Designing a nanobody against a bacterial HD/PDEase domain protein

How does a binder hold a surface that is both greasy and acidic? At this site on a bacterial HD/PDEase domain-containing protein, methionines and leucines lie among glutamates and an aspartate, spread over helices and loops. Covering the nonpolar patches can repay a binder, but burying a carboxylate without a polar partner is costly.

Target sequence: MSELTKLAKALDFCVQAHRGQFRDGEAAVPYACHPVEVMLTLRHQAGVTDEEHLCAALLHDTVEDTEVTLLDIRKEFGERVAEIVGEVTRDEPERPEGMDKHEHWMMKTGLFLEEIRGMSWEARMIKLSDRLSNIRESEMTRSGYKLERYRMQTVWILQEIPGETHPGLWDAIAAVIGQDAASVALAPRYPES

Starting nanobody: QVQLVESGGGLVQAGGSLRLSCAASGFISRIRMSAWYRQAPGKEREWVAAITSYFGLARYADSVKGRFTISRDNAKNTVYLQMNSLKPEDTAVYYCNVFFKGRGGGSETYWGQGTQVTVSA

Co-folded model of the target and the binder:
């Protein structure tokens, strides 16, 4: 059985889809390094060996950040991979003229947290791996308002994803922002109504 | 598919109040956000208010803040716009809009046919 053939195909697809995209700031680091890091975190830190789950991790930003569609993913990788990628692809309503950027960010964050509540275990594992990668980078590269709101969103995500989903990933994320299970439980929640 | 029906429009004097309703029917469980827009004659359609389905986070255009309130009754699948202290410049056709997550990840929006609001001096 060549169980890595699908994964190798997903890696090639990921690299091609993100061609010409780069990580924040300098044009020195190809964007595809991020979904590769997320997949490797899932594989080696979280212990996932399910090939389709790992494929979904590699592909998790393709629909969100490129011209790739869920139909493309379904055709190339099957229904299960497409379902997982669909779960992790955020709803991104356009900002109406007249809504300020902070209000729009709050609404998008609320939609994102609602999505997380409905996610499968597979999708939540990808979100934890993705957040761990992004919060580490944000602590190194962001400051001021942008960093503080990203930390706040991270706390809200940890309040929505139970620690038993994967304690190792959950605790690692909390530690990056100087939190633990007790402090996350006591932190202010995303405002409702 | 989802269908939207607005109601509650009409003629009212400046300073008065109206309550608009937008009733959703069809496959409605995937509605993620609801909004009101308006379009005055000869002008572009403009956003008025929005509310998220689960957390109920409401936001308003500056021109209506403090006067209009958006709300949602999830049991009735109905979104409301309470319009108080109406001004002649609020005269427009008001449209309901919903943001809907399609099965398999795609996003869609749906529009109602609109309801006329006329505010006389």
């Amino acid at each position: 059985m060549s169980e890595l053939t699908k994964l190798a195909k997903a890696l090639d697809f990921c690299v091609q889809a993100h061609r010409g995209q780069f990580r924040d700031g300098e044009a020195a680091v190809p964007y595809a390094c991020h979904p590769v890091e997320v997949m490797l975190t899932l594989r080696h830190q979280a212990g996932v060996t399910d090939e389709e789950h790992l494929c979904a991790a590699l592909l998790h930003d393709t629909v969100e950040d490129t011209e790739v569609t869920l139909l493309d993913i379904r055709k190339e990788f099957g229904e299960r991979v497409a379902e997982i990628v669909g779960e992790v692809t955020r709803d991104e309503p356009e900002r109406p003229e007249g809504m300020d950027k902070h209000e729009h960010w709050m609404m998008k964050t609320g939609l994102f947290l609602e999505e997380i509540r409905g996610m499968s275990w597979e999708a939540r594992m990808i979100k934890l791996s993705d957040r761990l990668s992004n919060i580490r980078e944000s602590e190194m590269t962001r400051s001021g308002y942008k960093l503080e709101r990203y930390r706040m969103q991270t706390v809200w995500i940890l309040q929505e994803i139970p620690g038993e989903t994967h304690p190792g990933l959950w605790d690692a994320i909390a530690a990056v922002i100087g939190q633990d299970a007790a402090s996350v439980a006591l932190a202010p929640r995303y405002p409702e109504s | 598919q989802v269908q939207l029906v607005e109601s509650g429009g009409g003629l009212v004097q400046a300073g008065g109040s109206l309550r608009l309703s937008c009733a959703a029917s069809g496959f409605i469980s995937r509605i993620r956000m609801s909004a009101w827009y308006r379009q005055a004659p000869g002008k572009e359609r403009e956003w008025v208010a929005a509310i998220t389905s689960y957390f109920g986070l409401a936001r308003y255009a500056d021109s209506v803040k403090g006067r209009f309130t958006i709300s949602r009754d999830n049991a009735k699948n109905t979104v409301y716009l309470q319009m108080n202290s109406l001004k002649p410049e609020d005269t427009a056709v008001y449209y309901c809009n919903v943001f809907f997550k399609g099965r398999g990840g795609g996003s869609e929006t749906y529009w109602g046919q609109g309801t006329q609001v006329t505010v006389s001096a």

All structures and binding outcomes here come from computation, not measurement. Numbering is sequential along each chain and follows no antibody scheme. Each design is built on, and compared with, the best so far, called the parent sequence.

1. What does R59Y + F99Y do? In the binder's CDR2, Arg59 lies against target Glu103 and Met107, while Phe99 in CDR3 touches target Asp91 and Pro93. Result: Predicted affinity is higher, and both substitutions are carried forward. Tyr59 keeps the old contacts and reaches target Met99, and Tyr99 adds a hydrogen bond to Asp91. Tyrosine plausibly suits such mixed surroundings by offering both a ring and a hydroxyl, though neither substitution can be credited alone.

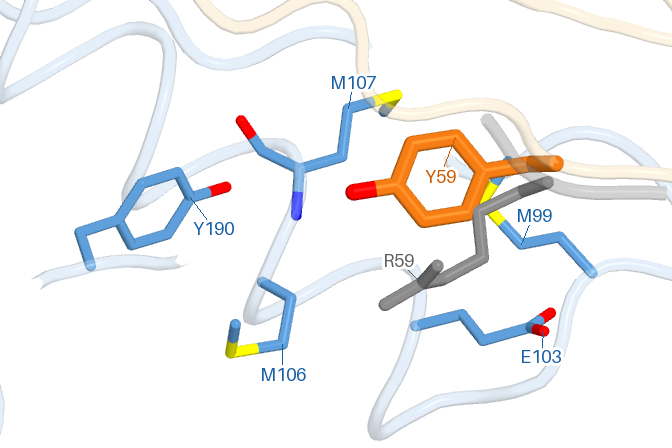
R59Y, with the old side chain gray, the new one orange, and target residues including Met99, Glu103 and Met107 blue. Here and below, any dashes link polar atoms that lie close in one sampled model; the discussion ignores those that don't recur across predictions.

2. How does F55W + G105P fare? Binder Phe55 in CDR2 rests on target Gly110, Leu113, Glu114, Arg117, Tyr190 and Glu192, and its backbone bonds to Ser193. Binder Gly105 in CDR3 only grazes target Val63, Leu70 and Thr89. Result: The design ranks lower, and the parent sequence stays. No reliable binding geometry emerges, so contacts cannot explain the loss. The larger ring may crowd its site, or proline may constrain the loop.

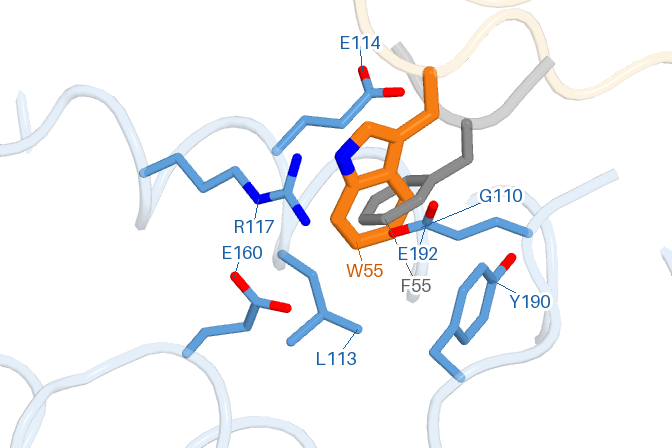
F55W beside target Gly110, Leu113, Glu114, Arg117 and Tyr190.

3. What follows from T52W + G104N? Binder Thr52 in CDR2 brushes target Met107, and binder Gly104 in CDR3 forms a backbone-to-backbone hydrogen bond with target Leu70. Result: The pair is predicted to destabilize the complex severely and is dropped. The nanobody cannot be placed with confidence. Tryptophan may be too bulky here, or the loop may need glycine's flexibility.

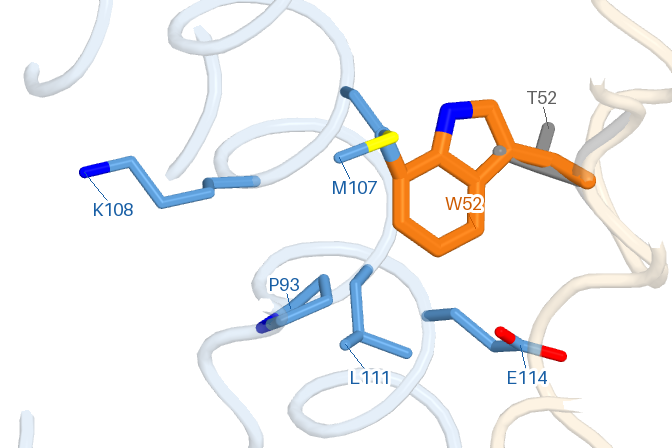
T52W near target Met107, Leu111 and Glu114.

4. What happens with F55L + Y59R? Binder Phe55 spans the target surface from Gly110 and Glu114 to Tyr190, and binder Tyr59 covers target Met99, Glu103 and Met107. Result: Predicted affinity is about the same, so the parent sequence is retained. Leu55 touches only target Glu114, to which its backbone bonds. Arg59 forms a salt bridge with Glu103 and meets target Met106, while binder Thr52 gains a hydrogen bond to Glu114. New polar contacts may offset the lost packing.

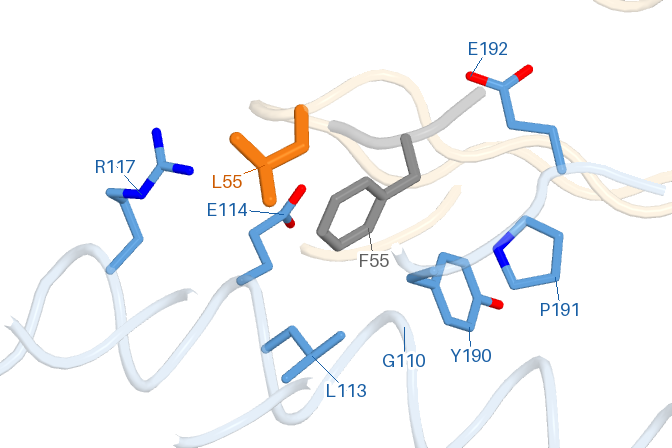
F55L among target Leu113, Glu114, Arg117 and Tyr190.

5. What is the effect of Y54F + F55M? In CDR2, binder Tyr54 leans on target Glu114, next to the broad contact made by binder Phe55. Result: The modelled interaction gets much weaker, and neither substitution is kept. Without a dependable model of the complex, the loss of a hydroxyl cannot be separated from the exchange of a ring for a flexible chain.

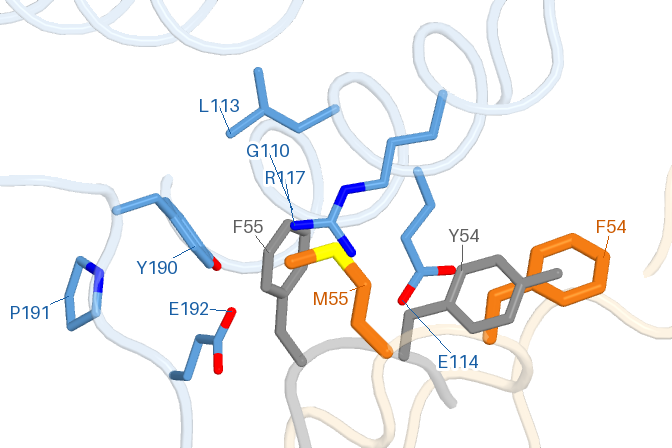
Y54F + F55M facing target Glu114, Arg117 and Tyr190.

6. What does R32K change? Binder Arg32 in CDR1 makes salt bridges with target Asp91, Glu114 and Glu115, and a hydrogen bond to the backbone of target Leu111. Result: This substitution is expected to reduce affinity sharply and is discarded. No convincing arrangement is found. Since lysine keeps the charge, the likely loss is arginine's broad guanidinium group, which can bond to several acceptors at once.

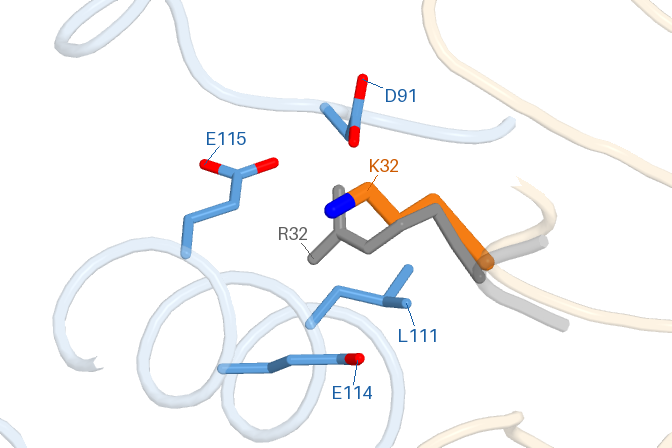
R32K near target Asp91, Leu111, Glu114 and Glu115.

7. How does L57F compare? Binder Leu57 in CDR2 sits against target Tyr190, Pro191 and Glu192. Result: Predicted affinity is much higher, and this becomes the parent sequence. Phe57 retains Tyr190 and Glu192 and reaches target Gly110. Binder Met33 and Thr52 gain contact with target Leu111, although binder Arg32 loses its bridge to target Glu114. Glycine leaves a flat opening on a helix, and a phenyl ring probably fills the space between it and Tyr190 well.

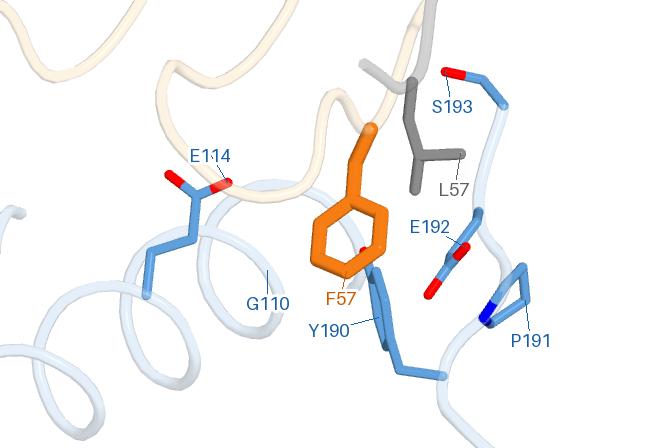
L57F with target Gly110, Tyr190, Pro191 and Glu192.

8. Where does R32H lead? In the current parent sequence, binder Arg32 lies against target Asp91 and forms a salt bridge with it. Result: The design ranks far lower and is set aside, with no trustworthy model of binding. Histidine is shorter and mostly neutral. Taken with lysine, it suggests that this acidic patch calls for arginine's reach and shape as well as its charge.

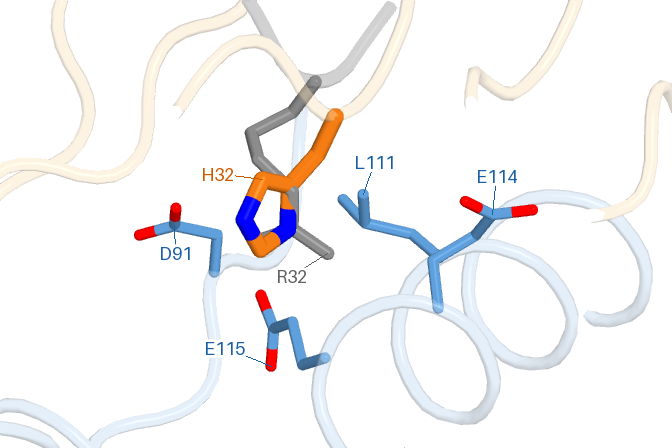
R32H near target Asp91, Glu114 and Glu115.

9. What comes of F55L + F57I? Binder Phe55 now contacts target Leu113, Glu114, Arg117 and Glu160, and binder Phe57 contacts target Gly110, Tyr190 and Glu192. Result: A large destabilization is predicted, and the parent sequence stands. The bound position is uncertain. Leu55 was tolerated in design 4, so suspicion falls on isoleucine, whose branched shape is a poor copy of a flat ring.

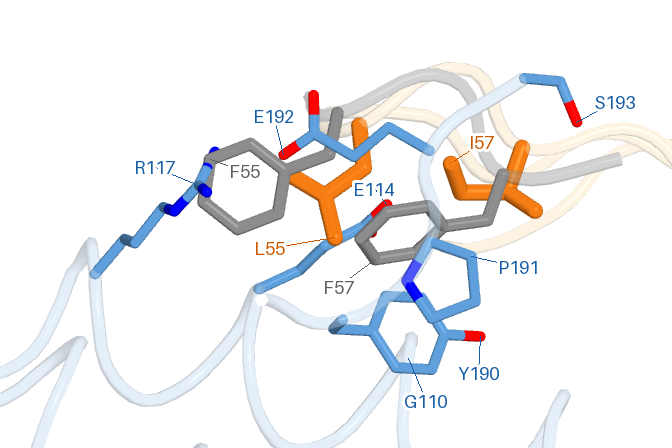
F55L + F57I beside target Gly110, Glu114, Arg117 and Tyr190.

10. What about F55L + G56E? Binder Phe55 presses on target Leu113, Glu114, Arg117 and Glu160, with a backbone bond to Glu114, which binder Gly56 scarcely reaches. Result: The modelled interaction is essentially unchanged, and the pair is not adopted. Leu55 keeps the backbone bond and contacts Glu114 and Arg117, while Glu56 stays at the margin. Neither position appears to depend much on these side-chain differences.

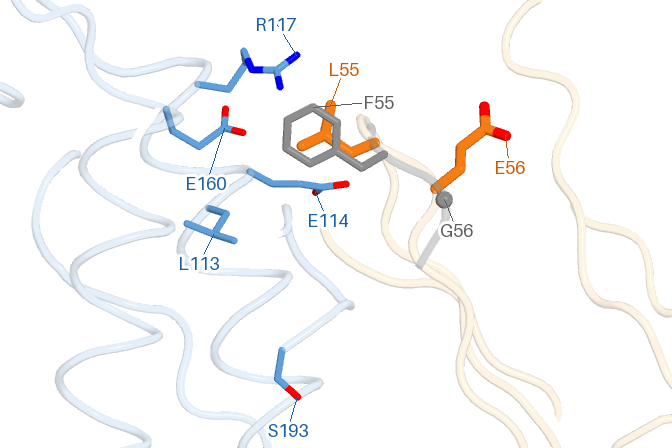
F55L + G56E near target Leu113, Glu114 and Arg117.

11. How does Y54E + F55L turn out? Binder Tyr54 and Phe55 both touch target Glu114 and bond to it through their backbones, with Phe55 extending to target Leu113, Arg117 and Glu160. Result: The pair is expected to enhance affinity and enters the parent sequence. Both backbone bonds survive, and Leu55 still meets Arg117. Yet Glu54 puts a negative charge close to Glu114, and binder Ser53 loses its own backbone bond to that residue. The contacts do not explain the gain.

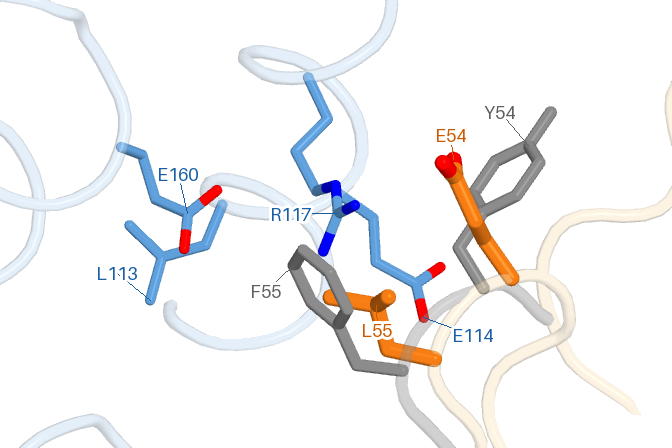
Y54E + F55L facing target Glu114 and Arg117.

12. What does F57L + K101Y bring? Binder Phe57 rests on target Gly110 and Tyr190. Binder Lys101 in CDR3 bonds to the backbones of target Gly86 and Thr89 and touches Asp91. Result: Predicted affinity is far lower, so both are rejected. The modelling settles on no credible complex. The design gives up both a ring and an amine suited to backbone carbonyls, and either loss could matter.

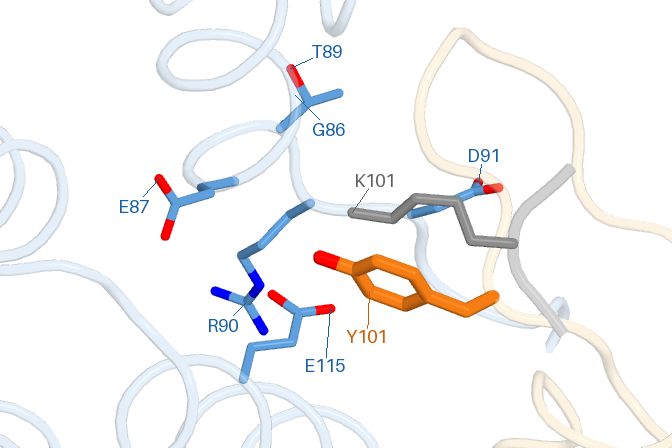
K101Y near target Gly86, Thr89 and Asp91.

13. What happens with T52V + F57W? Binder Thr52 touches target Leu111 and Glu114 and hydrogen-bonds to the latter, while binder Phe57 lies on target Gly110 and Tyr190. Result: The modelled interaction gets much weaker, leaving the parent sequence in place. Trp57 keeps the same partners, but Val52 retains only Leu111, and binder Leu55 loses its backbone bond to Glu114. Depriving that carboxylate of partners is a plausible cause, although the larger ring could also shift the loop.

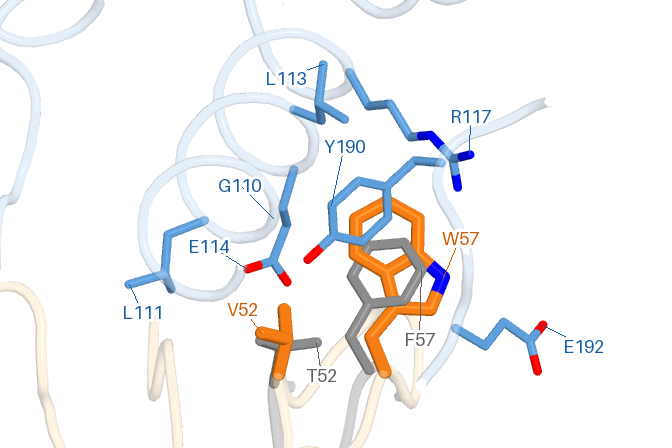
T52V + F57W among target Gly110, Leu111, Glu114 and Tyr190.

14. What is the effect of E54V? Binder Glu54 contacts target Glu114 and bonds to it through the backbone, with the two negative charges close together. Result: The design ranks about level and is not carried forward. Val54 preserves the contact and the bond without the like charge. This suggests that the backbone does the work here, and that glutamate's charge is not needed.

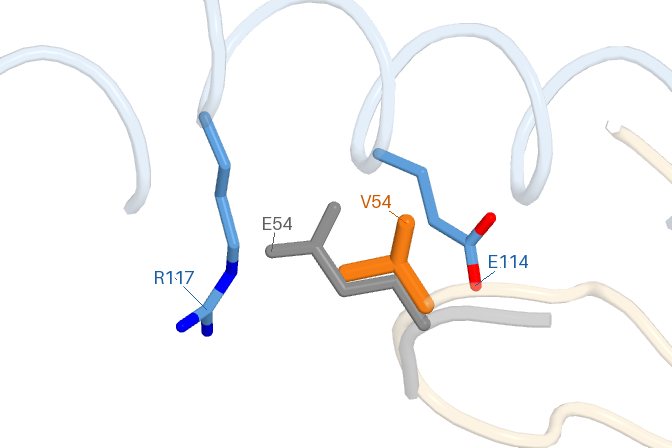
E54V beside target Glu114 and Arg117.

15. What does F57L do alone? Binder Phe57 again lies across target Gly110 and Tyr190. Result: It is predicted to destabilize the complex greatly, so Phe57 stays. Leu57 holds Tyr190 but misses Gly110, and binder Met33 loses target Leu111. This mirrors design 7 and supports the idea that the ring seats the binder against the helix. It could also account for design 12, leaving the effect of K101Y unknown.

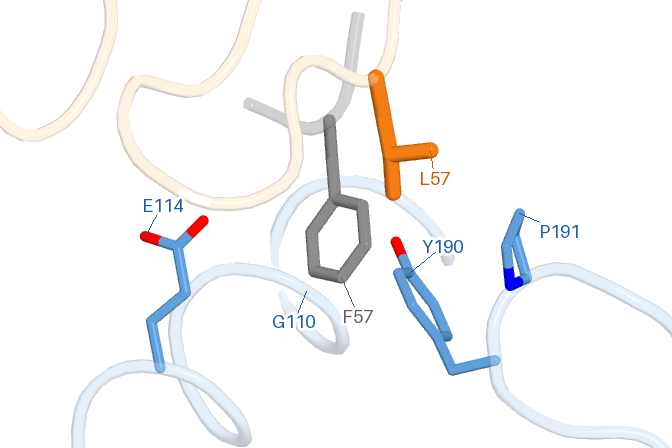
F57L near target Gly110 and Tyr190.

16. How does Y59F + G106K fare? Binder Tyr59 touches target Met106 and Met107 and hydrogen-bonds to target Tyr190, while binder Gly106 in CDR3 has no lasting contact. Result: Predicted affinity is higher, and both substitutions are kept. Phe59 gives up the hydrogen bond, holds both methionines and adds target Glu103. Lys106 bonds to the backbone of target Val63 and contacts Glu64 and Asp91, while binder Arg32 loses its bridge to Asp91. A cation among these acidic loops plausibly helps, but its share is not isolated.

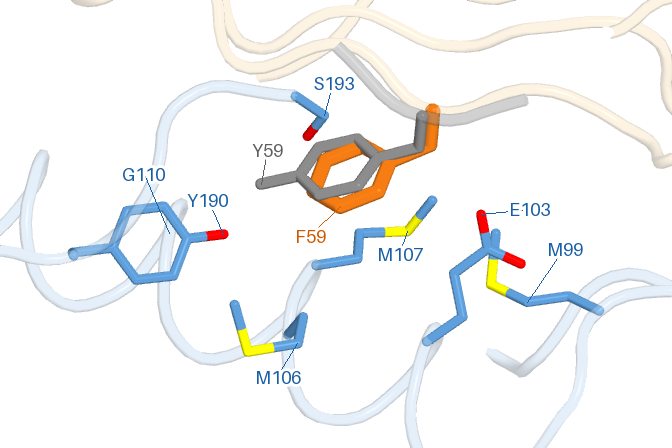
Y59F with target Glu103, Met106, Met107 and Tyr190.

Design 16 is the overall best. It carries Y54E + F55L + L57F + R59F + F99Y + G106K, has a confidently modelled interface, and ranks far higher than the starting nanobody.

Final sequence: QVQLVESGGGLVQAGGSLRLSCAASGFISRIRMSAWYRQAPGKEREWVAAITSELGFAFYADSVKGRFTISRDNAKNTVYLQMNSLKPEDTAVYYCNVYFKGRGGKSETYWGQGTQVTVSA

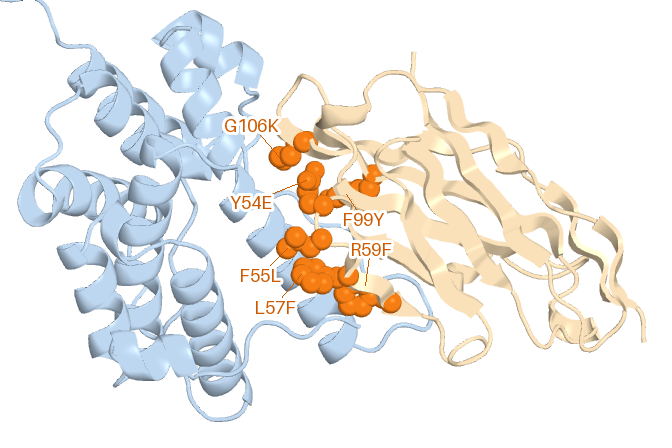
The final complex, with the target pale blue, the binder pale orange, and side chains that differ from the start as orange spheres.

What, then, does this target want? The predictions most clearly favor phenylalanine at binder position 57, spanning target Gly110 and Tyr190, and arginine at binder position 32, which ends up paired with target Glu115. Leucine at 57 and lysine or histidine at 32 are best avoided.

With less direct evidence, they favor hydrogen-bond donors around target Glu114, supplied by the binder's Thr52 hydroxyl and its backbone at 54 and 55, where side-chain identity is more forgiving. The best design also sets an aromatic ring at binder position 59 against the target's methionines. Its CDR3 meets target backbone through Tyr99, Lys101, Gly104 and Lys106. Tryptophan at 52, 55 or 57, methionine at 55, isoleucine at 57 and proline at 105 warrant caution, though each ranks lower only as part of a pair.